Biochemist: The target is a MarR family transcriptional regulator from Alphaproteobacteria, possibly just one domain of it, and the binder is a nanobody.

The target sequence is: MHMLGRLRAKHFYTPVMADRAMDVMLSLFVGELQSSPVSDTALAVGNMLSPEEATAVIDRLVQAGLVAVSGEEPERRTVGLTPLGSARMRSYVSDYPDV

The starting nanobody is: QVQLQESGGGLVQAGGSLRLSCAASGNILRFMPLGWYRQAPGKEREFVAAIGFSGRTNYADSVKGRFTISRDNAKNTVYLQMNSLKPEDTAVYYCASIFGGYWGQGTQVTVSS

Modelled complex:
């Protein structure tokens, strides 16, 4: 139940940064479930983040081993969950009741 | 199958209040940012408010202080509380997934002077 809360405490010092990380991770998990590539631009727009805020969140998640970035073009790079990130998200969402 | 269904629209006098609901079906939408857009006749659709799974919110300047978006993750339902309504708020209100491109059918809100 507390995996993202533990990640928040470990890698982020403010509630705003941790909430941004959670929303980004959930968006990436949804993209994985839909087999849809997710760009860094789409993450920023869809999560109400500036390009700079999105970059900061993504960089911290890469540093934590949860996210990987691929591609050579800055505005066309794809962002995805690593195997560790995917496993952590599957564990996290499995604790939510189906409705 | 992913669906968004709005309800709660209607006719209200200026200064009044309405509460819109958006029921999202499909587990995938429960984790996405969801929000409201509106479209008045002859105008482009415009952003109103959005809320993420974490509870982070964003509002258009024209509705800040009057509208409140909230989310019940257990019911997979998003609400828009609209207070101090003005004739300018008259529009069809659409629930949408901000990230995924899913749209509801819309609910009419009419504010009379």

What does the site look like?

Structural biologist: It is mostly helical. The target offers charges at Asp19, Arg20 and Asp23, nonpolar surface at Leu26, Val30 and Val93, and a stretch from Ala42 to Gly46 leading into a loop at Met48. Numbering is sequential along each chain, with no antibody scheme. All the structures and effects here are computed predictions, and none is confirmed by experiment.

Biochemist: Each round changes the template, meaning the best nanobody so far. What does the first swap, F53Y in CDR2, do?

Structural biologist: It is predicted to bind more weakly. The binder's Phe53 rests against the target's Leu26 and Tyr96, whereas the tyrosine version has no reliable placement. The added hydroxyl may be awkward to bury in such nonpolar surroundings.

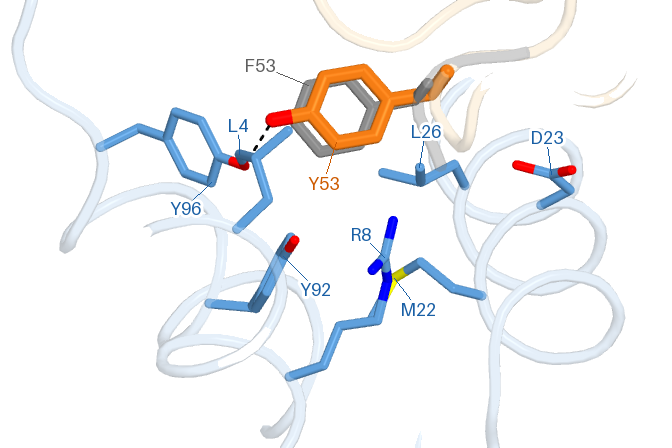
F53Y near the target's Leu26 and Tyr96, with the old side chain in gray, the new one in orange and target residues in blue. Only one of the repeated predictions is pictured each time, with dashes for its possible hydrogen bonds; the text follows the consensus of the predictions, so the two can differ.

Biochemist: And R56Y, in the same loop?

Structural biologist: Weaker binding is predicted here too. The binder's Arg56 forms a salt bridge with the target's Asp23 and hydrogen bonds to the backbone of Asn47 and Met48. With tyrosine, the complex is too uncertain to read. Losing the positive charge probably matters, even though arginine sits near the like charge of the target's Arg20.

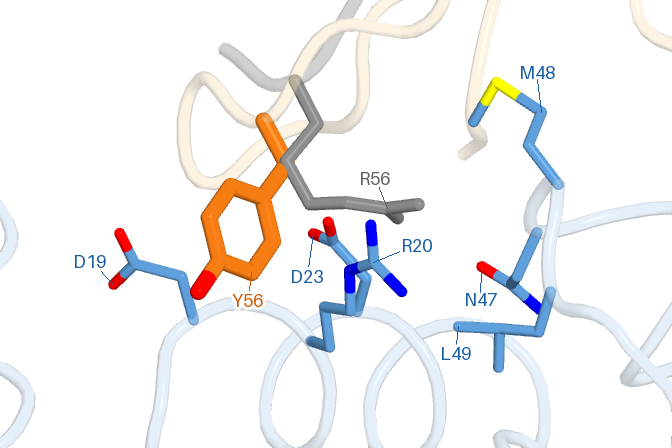
R56Y with the target's Arg20, Asp23, Asn47 and Met48.

Biochemist: What about Y102W, in CDR3?

Structural biologist: That variant is expected to bind more weakly. The binder's Tyr102 hydrogen bonds to the target's Gln34, and with tryptophan no dependable arrangement emerges. The larger ring may be hard to accommodate.

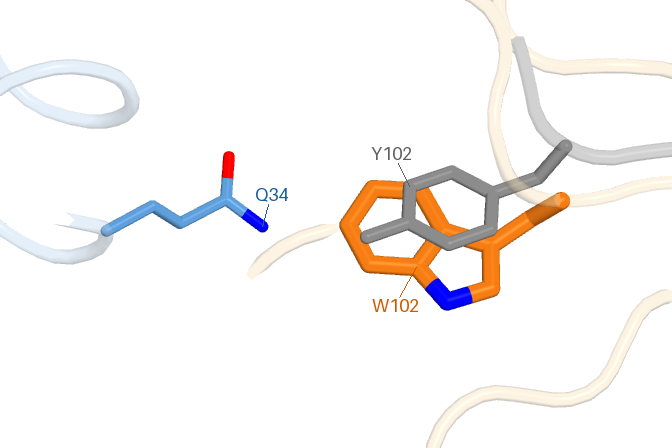
Y102W beside the target's Gln34.

Biochemist: How does R30A, in CDR1, fare?

Structural biologist: The prediction is weaker binding. The binder's Arg30 donates a hydrogen bond to the backbone of the target's Pro97. Alanine's side chain cannot do that, and the nanobody's position becomes uncertain.

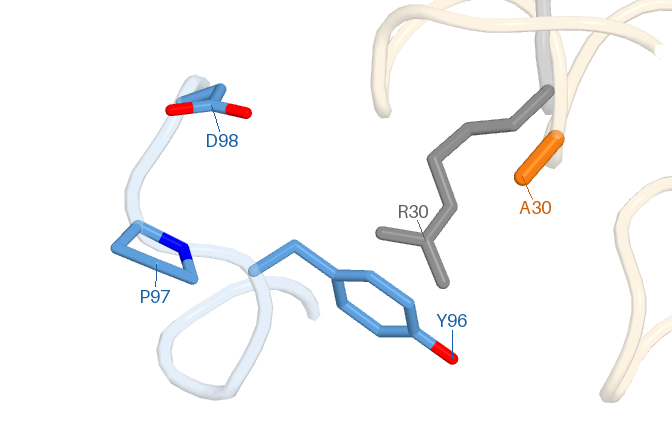
R30A near the target's Tyr96, Pro97 and Asp98.

Biochemist: And R30T at the same position?

Structural biologist: It too is predicted to bind more weakly, again without a trustworthy complex. Threonine can hydrogen bond, but is probably too short to reach the target's Pro97. Both swaps suggest that arginine's length or charge helps this template, so the starting design stays.

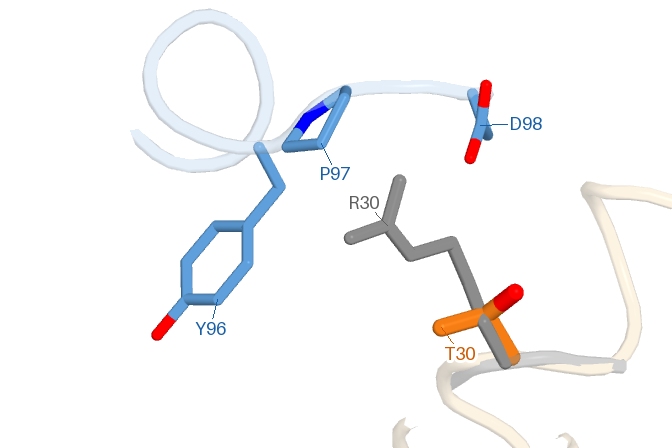
R30T near the target's Tyr96, Pro97 and Asp98.

Biochemist: What happens with F99L, in CDR3?

Structural biologist: This one is predicted to bind more tightly, and it becomes the template. The binder's Phe99 lies against the target's Val38, Ala42 and Gly46, while leucine keeps Ala42 and Gly46 and lets go of Val38. A smaller, branched side chain may settle more comfortably on the surface those small residues present.

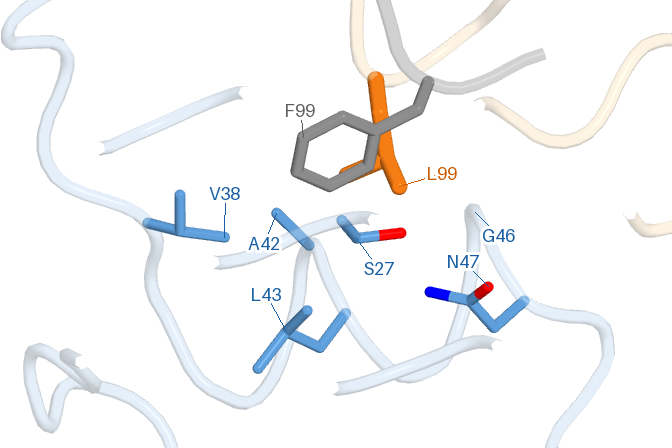
F99L with the target's Val38, Ala42 and Gly46.

Biochemist: With Leu99 in place, what does Y102N do?

Structural biologist: Predicted binding tightens, so Asn102 is carried forward. In this template the binder's Tyr102 only grazes the target's Gln34, and asparagine has no lasting contact with the target. The contacts don't explain the gain. Taken with the tryptophan result, it may mean that bulk is unhelpful at this edge.

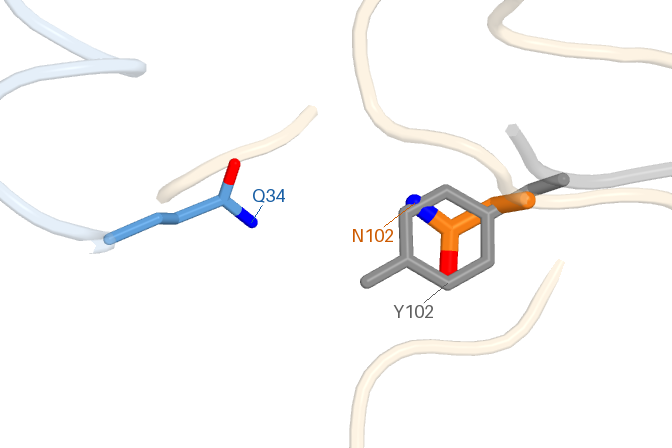
Y102N beside the target's Gln34.

Biochemist: How about I98L, also in CDR3?

Structural biologist: The swap is predicted to weaken binding. The binder's Ile98 now makes no consistent contact, while leucine reaches the target's Gly46. But the binder's Leu99 trades the target's Ala42 for Ser27, its Pro33 leaves Asn47, and its Phe53 loses a backbone hydrogen bond to Asp23. The new contact seems to come at the price of shifting its neighbors.

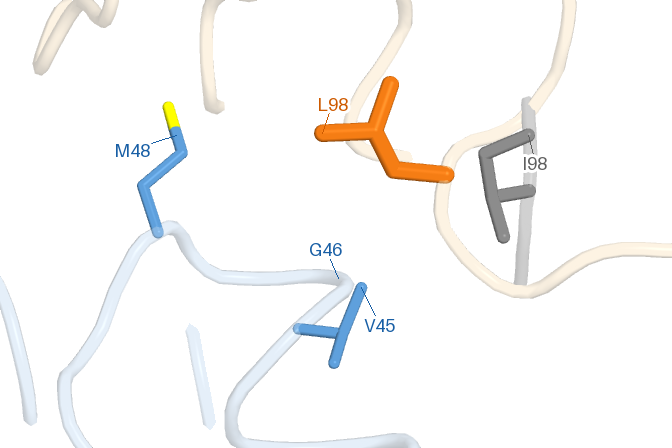
I98L near the target's Val45, Gly46 and Met48.

Biochemist: What comes of S54W, in CDR2?

Structural biologist: It is predicted to bind far more weakly. The binder's Ser54 sits against the target's Asp19 and hydrogen bonds to Asp23 through both side chain and backbone. Tryptophan leaves no credible docked structure. It lacks the hydroxyl and is probably much too large for this close polar contact.

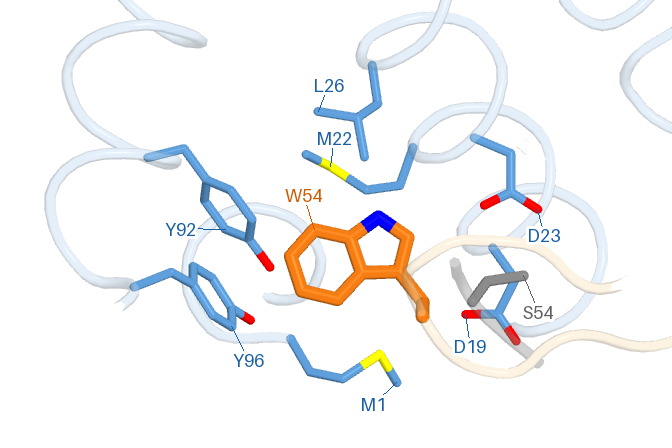
S54W among the target's Asp19, Met22, Asp23 and Tyr92.

Biochemist: And M32L, in CDR1?

Structural biologist: Tighter binding is predicted, and Leu32 joins the template. The binder's Met32 touches the target's Val30, and leucine covers both Val30 and Ser27, although the binder's Ile28 slips off Gln34. Leucine is branched and less flexible than methionine, which may give a snugger fit against the helix.

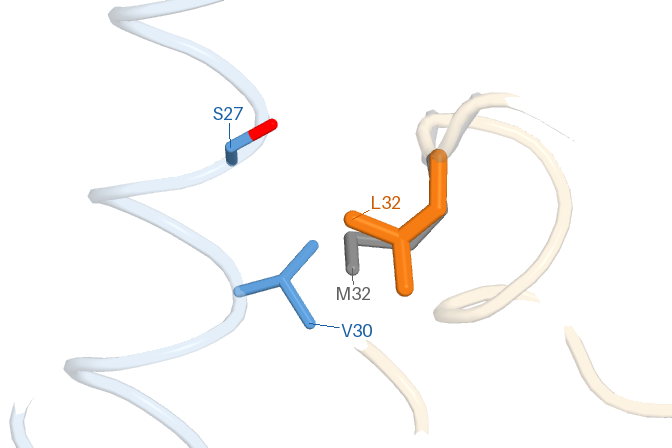
M32L against the target's Ser27 and Val30.

Biochemist: What does R56Y do in this template?

Structural biologist: Once more it is expected to bind more weakly, but now the complex can be read. Like arginine, tyrosine lies against the target's Asp19 and Arg20, and it adds a hydrogen bond to Arg20. It gives up the salt bridge to Asp23 and the bonds to the Asn47 and Met48 backbone. Those apparently outweigh any relief from repulsion.

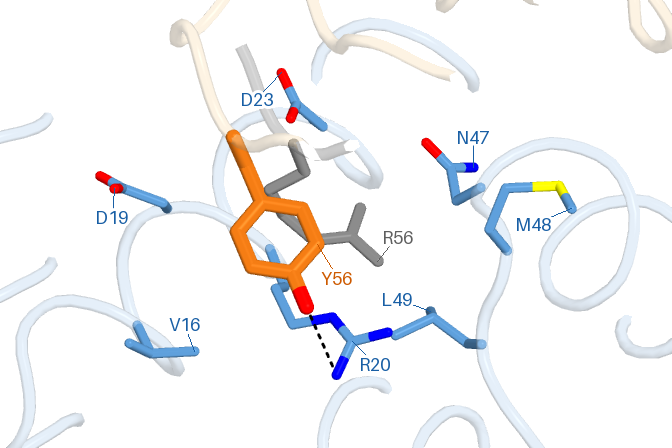
R56Y with the target's Asp19, Arg20, Asp23, Asn47 and Met48.

Biochemist: What is the effect of G52Q, in CDR2?

Structural biologist: Binding comes out weaker in the prediction. The binder's Gly52 just brushes the target's Asp23 and Met48. Glutamine presses against Asp23, but the binder's Phe53 and Ser54 lose their backbone hydrogen bonds to that aspartate, and its Phe47 replaces Ala50 on the target's Met48. The long side chain seems to push the loop out of position.

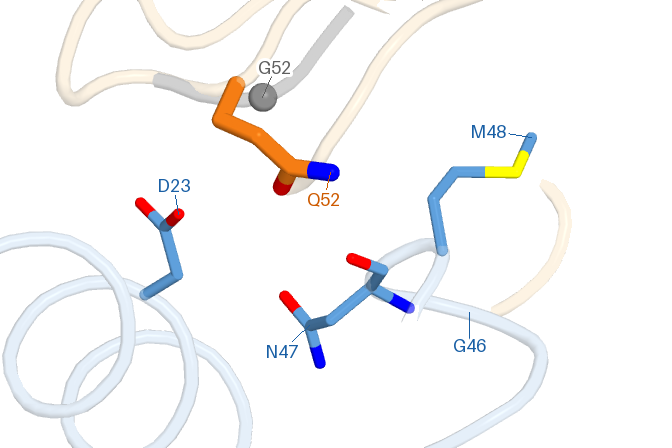
G52Q with the target's Asp23, Asn47 and Met48.

Biochemist: And G52T?

Structural biologist: With threonine the nanobody is predicted to bind more tightly, making this the new template. It fits against the target's Asp23 and Met48 and hydrogen bonds to Asp23. The binder loses the bond from its Phe53 backbone to Asp23 and the one from Arg56 to the Met48 backbone. The trade plausibly pays because threonine offers a hydroxyl and a methyl group with little bulk.

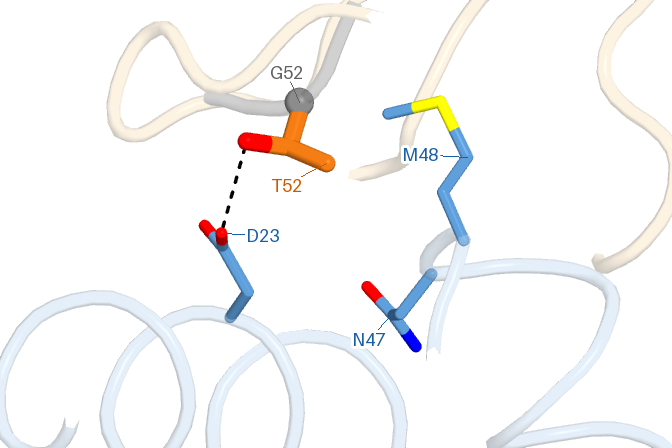
G52T with the target's Asp23 and Met48.

Biochemist: How does S54Y turn out?

Structural biologist: It is predicted to bind more weakly. Tyrosine reaches the target's Met22 and Leu26 and hydrogen bonds to Tyr92, but abandons serine's contacts with Asp19 and Asp23. Keeping a hydroxyl seems not to be enough when a ring carries it away from the aspartate.

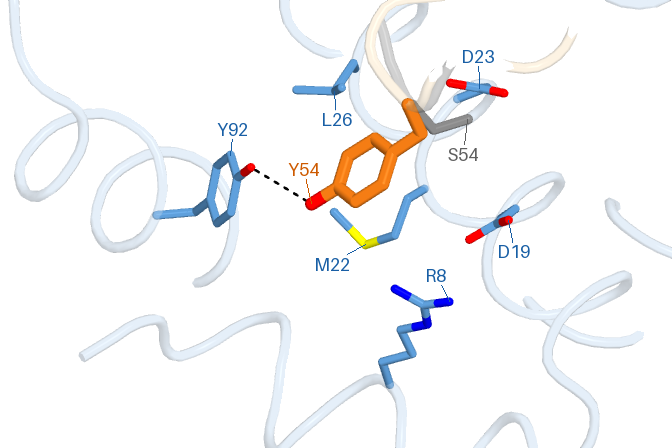
S54Y among the target's Met22, Asp23, Leu26 and Tyr92.

Biochemist: What about I28L, in CDR1?

Structural biologist: Predicted binding is essentially unchanged, and the template keeps Ile28. Here both side chains touch the target's Val30 and Gln34. Leucine adds Leu33, while the binder's Thr52 loses touch with the target's Met48. The position appears to accept either shape.

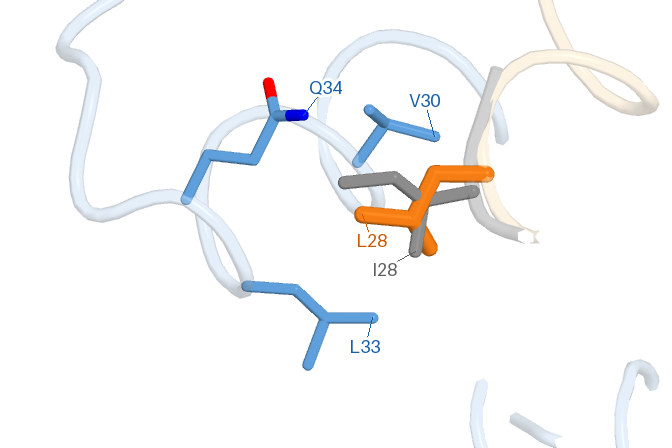
I28L against the target's Val30, Leu33 and Gln34.

Biochemist: And F31G, in the same loop?

Structural biologist: The prediction is much weaker binding. The binder's Phe31 nestles against the target's Leu26 and Val93, whereas glycine hardly reaches Leu26. The binder's Arg30 gains a salt bridge to the target's Asp98, and its Arg56 comes off Asp19. The ring looks like a hydrophobic anchor that the new charge pair cannot replace, and glycine may also loosen the loop.

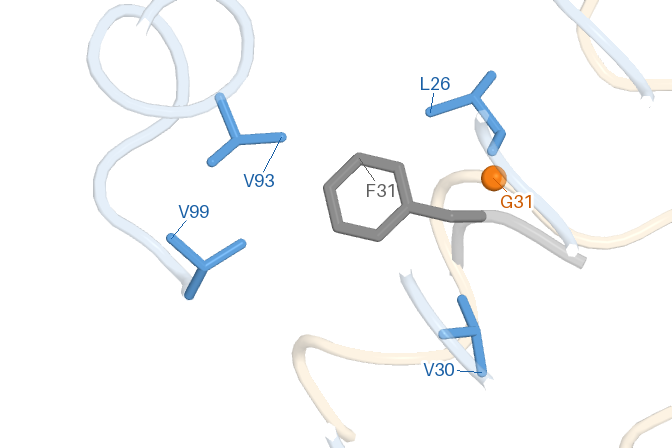
F31G with the target's Leu26, Val30 and Val93.

Biochemist: What does S54K do?

Structural biologist: Lysine is expected to bind more weakly than serine. It lies along the target's Met22 and Asp23 without serine's hydrogen bonds, and brings its charge near the target's Arg8. The binder's Thr52 also loses the target's Met48, and its Arg56 loses Asp19. As with tryptophan and tyrosine, a longer side chain seems unable to reproduce serine's close fit, even with acids nearby.

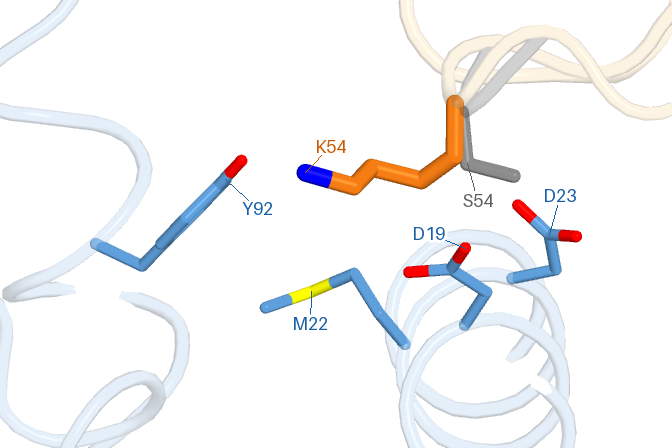
S54K near the target's Asp19, Met22 and Asp23.

Biochemist: How does T52L compare with the template?

Structural biologist: A large drop in binding strength is predicted. Leucine touches the target's Asp23, Asn47 and Met48, but cannot make threonine's hydrogen bond to Asp23. Although the binder's Arg56 regains its bond to the Met48 backbone, its Pro33 comes away from the target's Gly46 and Asn47, and its Ala50 from Met48. Like glutamine, leucine probably crowds the space, and it puts a nonpolar group against a charge.

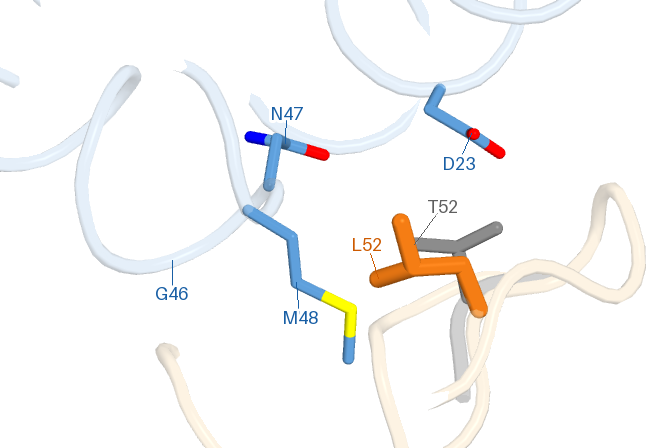
T52L with the target's Asp23, Gly46, Asn47 and Met48.

Biochemist: And L99P, in CDR3?

Structural biologist: That swap is predicted to bind more weakly. Proline keeps leucine's contact with the target's Gly46 but loses Ala42, and the binder's Arg56 leaves the target's Asp19. Proline may be too short, or may constrain the loop. Together with the phenylalanine comparison, this suggests that a medium-sized aliphatic side chain fits best.

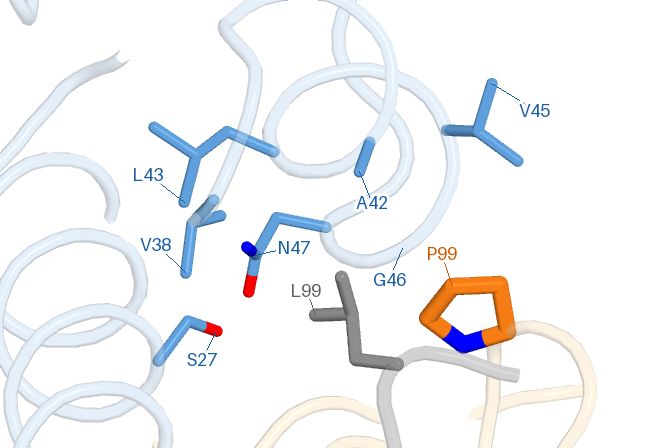
L99P with the target's Ala42 and Gly46.

Biochemist: Which design is best overall?

Structural biologist: The one carrying M32L/G52T/F99L/Y102N. It is predicted to bind far more tightly than the starting nanobody, and its interface is modelled with confidence.

Its sequence is: QVQLQESGGGLVQAGGSLRLSCAASGNILRFLPLGWYRQAPGKEREFVAAITFSGRTNYADSVKGRFTISRDNAKNTVYLQMNSLKPEDTAVYYCASILGGNWGQGTQVTVSS

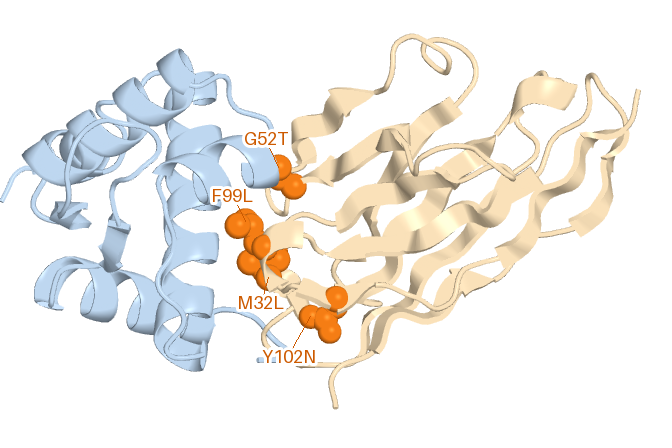
The whole final complex, with the target in pale blue, the binder in pale orange and the side chains that differ from the start as orange spheres.

Biochemist: So what does this target want from a binder?

Structural biologist: The predictions favor a close polar grip on the target's Asp23. On the binder, that means small hydroxyl side chains at Thr52 and Ser54, plus Arg56 to supply the salt bridge and reach the target's Asn47 backbone.

Beside that grip, they favor nonpolar packing. The binder's Phe31 covers the target's Leu26 and Val93, and its Phe53 covers Leu26 and Tyr96. Leucine suits binder position 32, against the target's Ser27 and Val30, and position 99, against Ala42 and Gly46. The binder's Pro33, Ala50 and Asn58 line the target's Gly46 to Met48 stretch, though no round varies them. At the edges of the binder, position 28 takes isoleucine or leucine, and position 102 does best with asparagine. Arginine is preferred at 30 in the starting design, although it has no steady contact in the final one.

The changes to avoid, by these predictions, are long or bulky side chains at binder positions 52 and 54, removing the ring at 31, adding a hydroxyl at 53, and trading the charge at 56 for tyrosine. Leucine at 98, proline at 99 and tryptophan at 102 are also disfavored. A new contact seems to help only when the grip on Asp23 and the packing around it largely survive.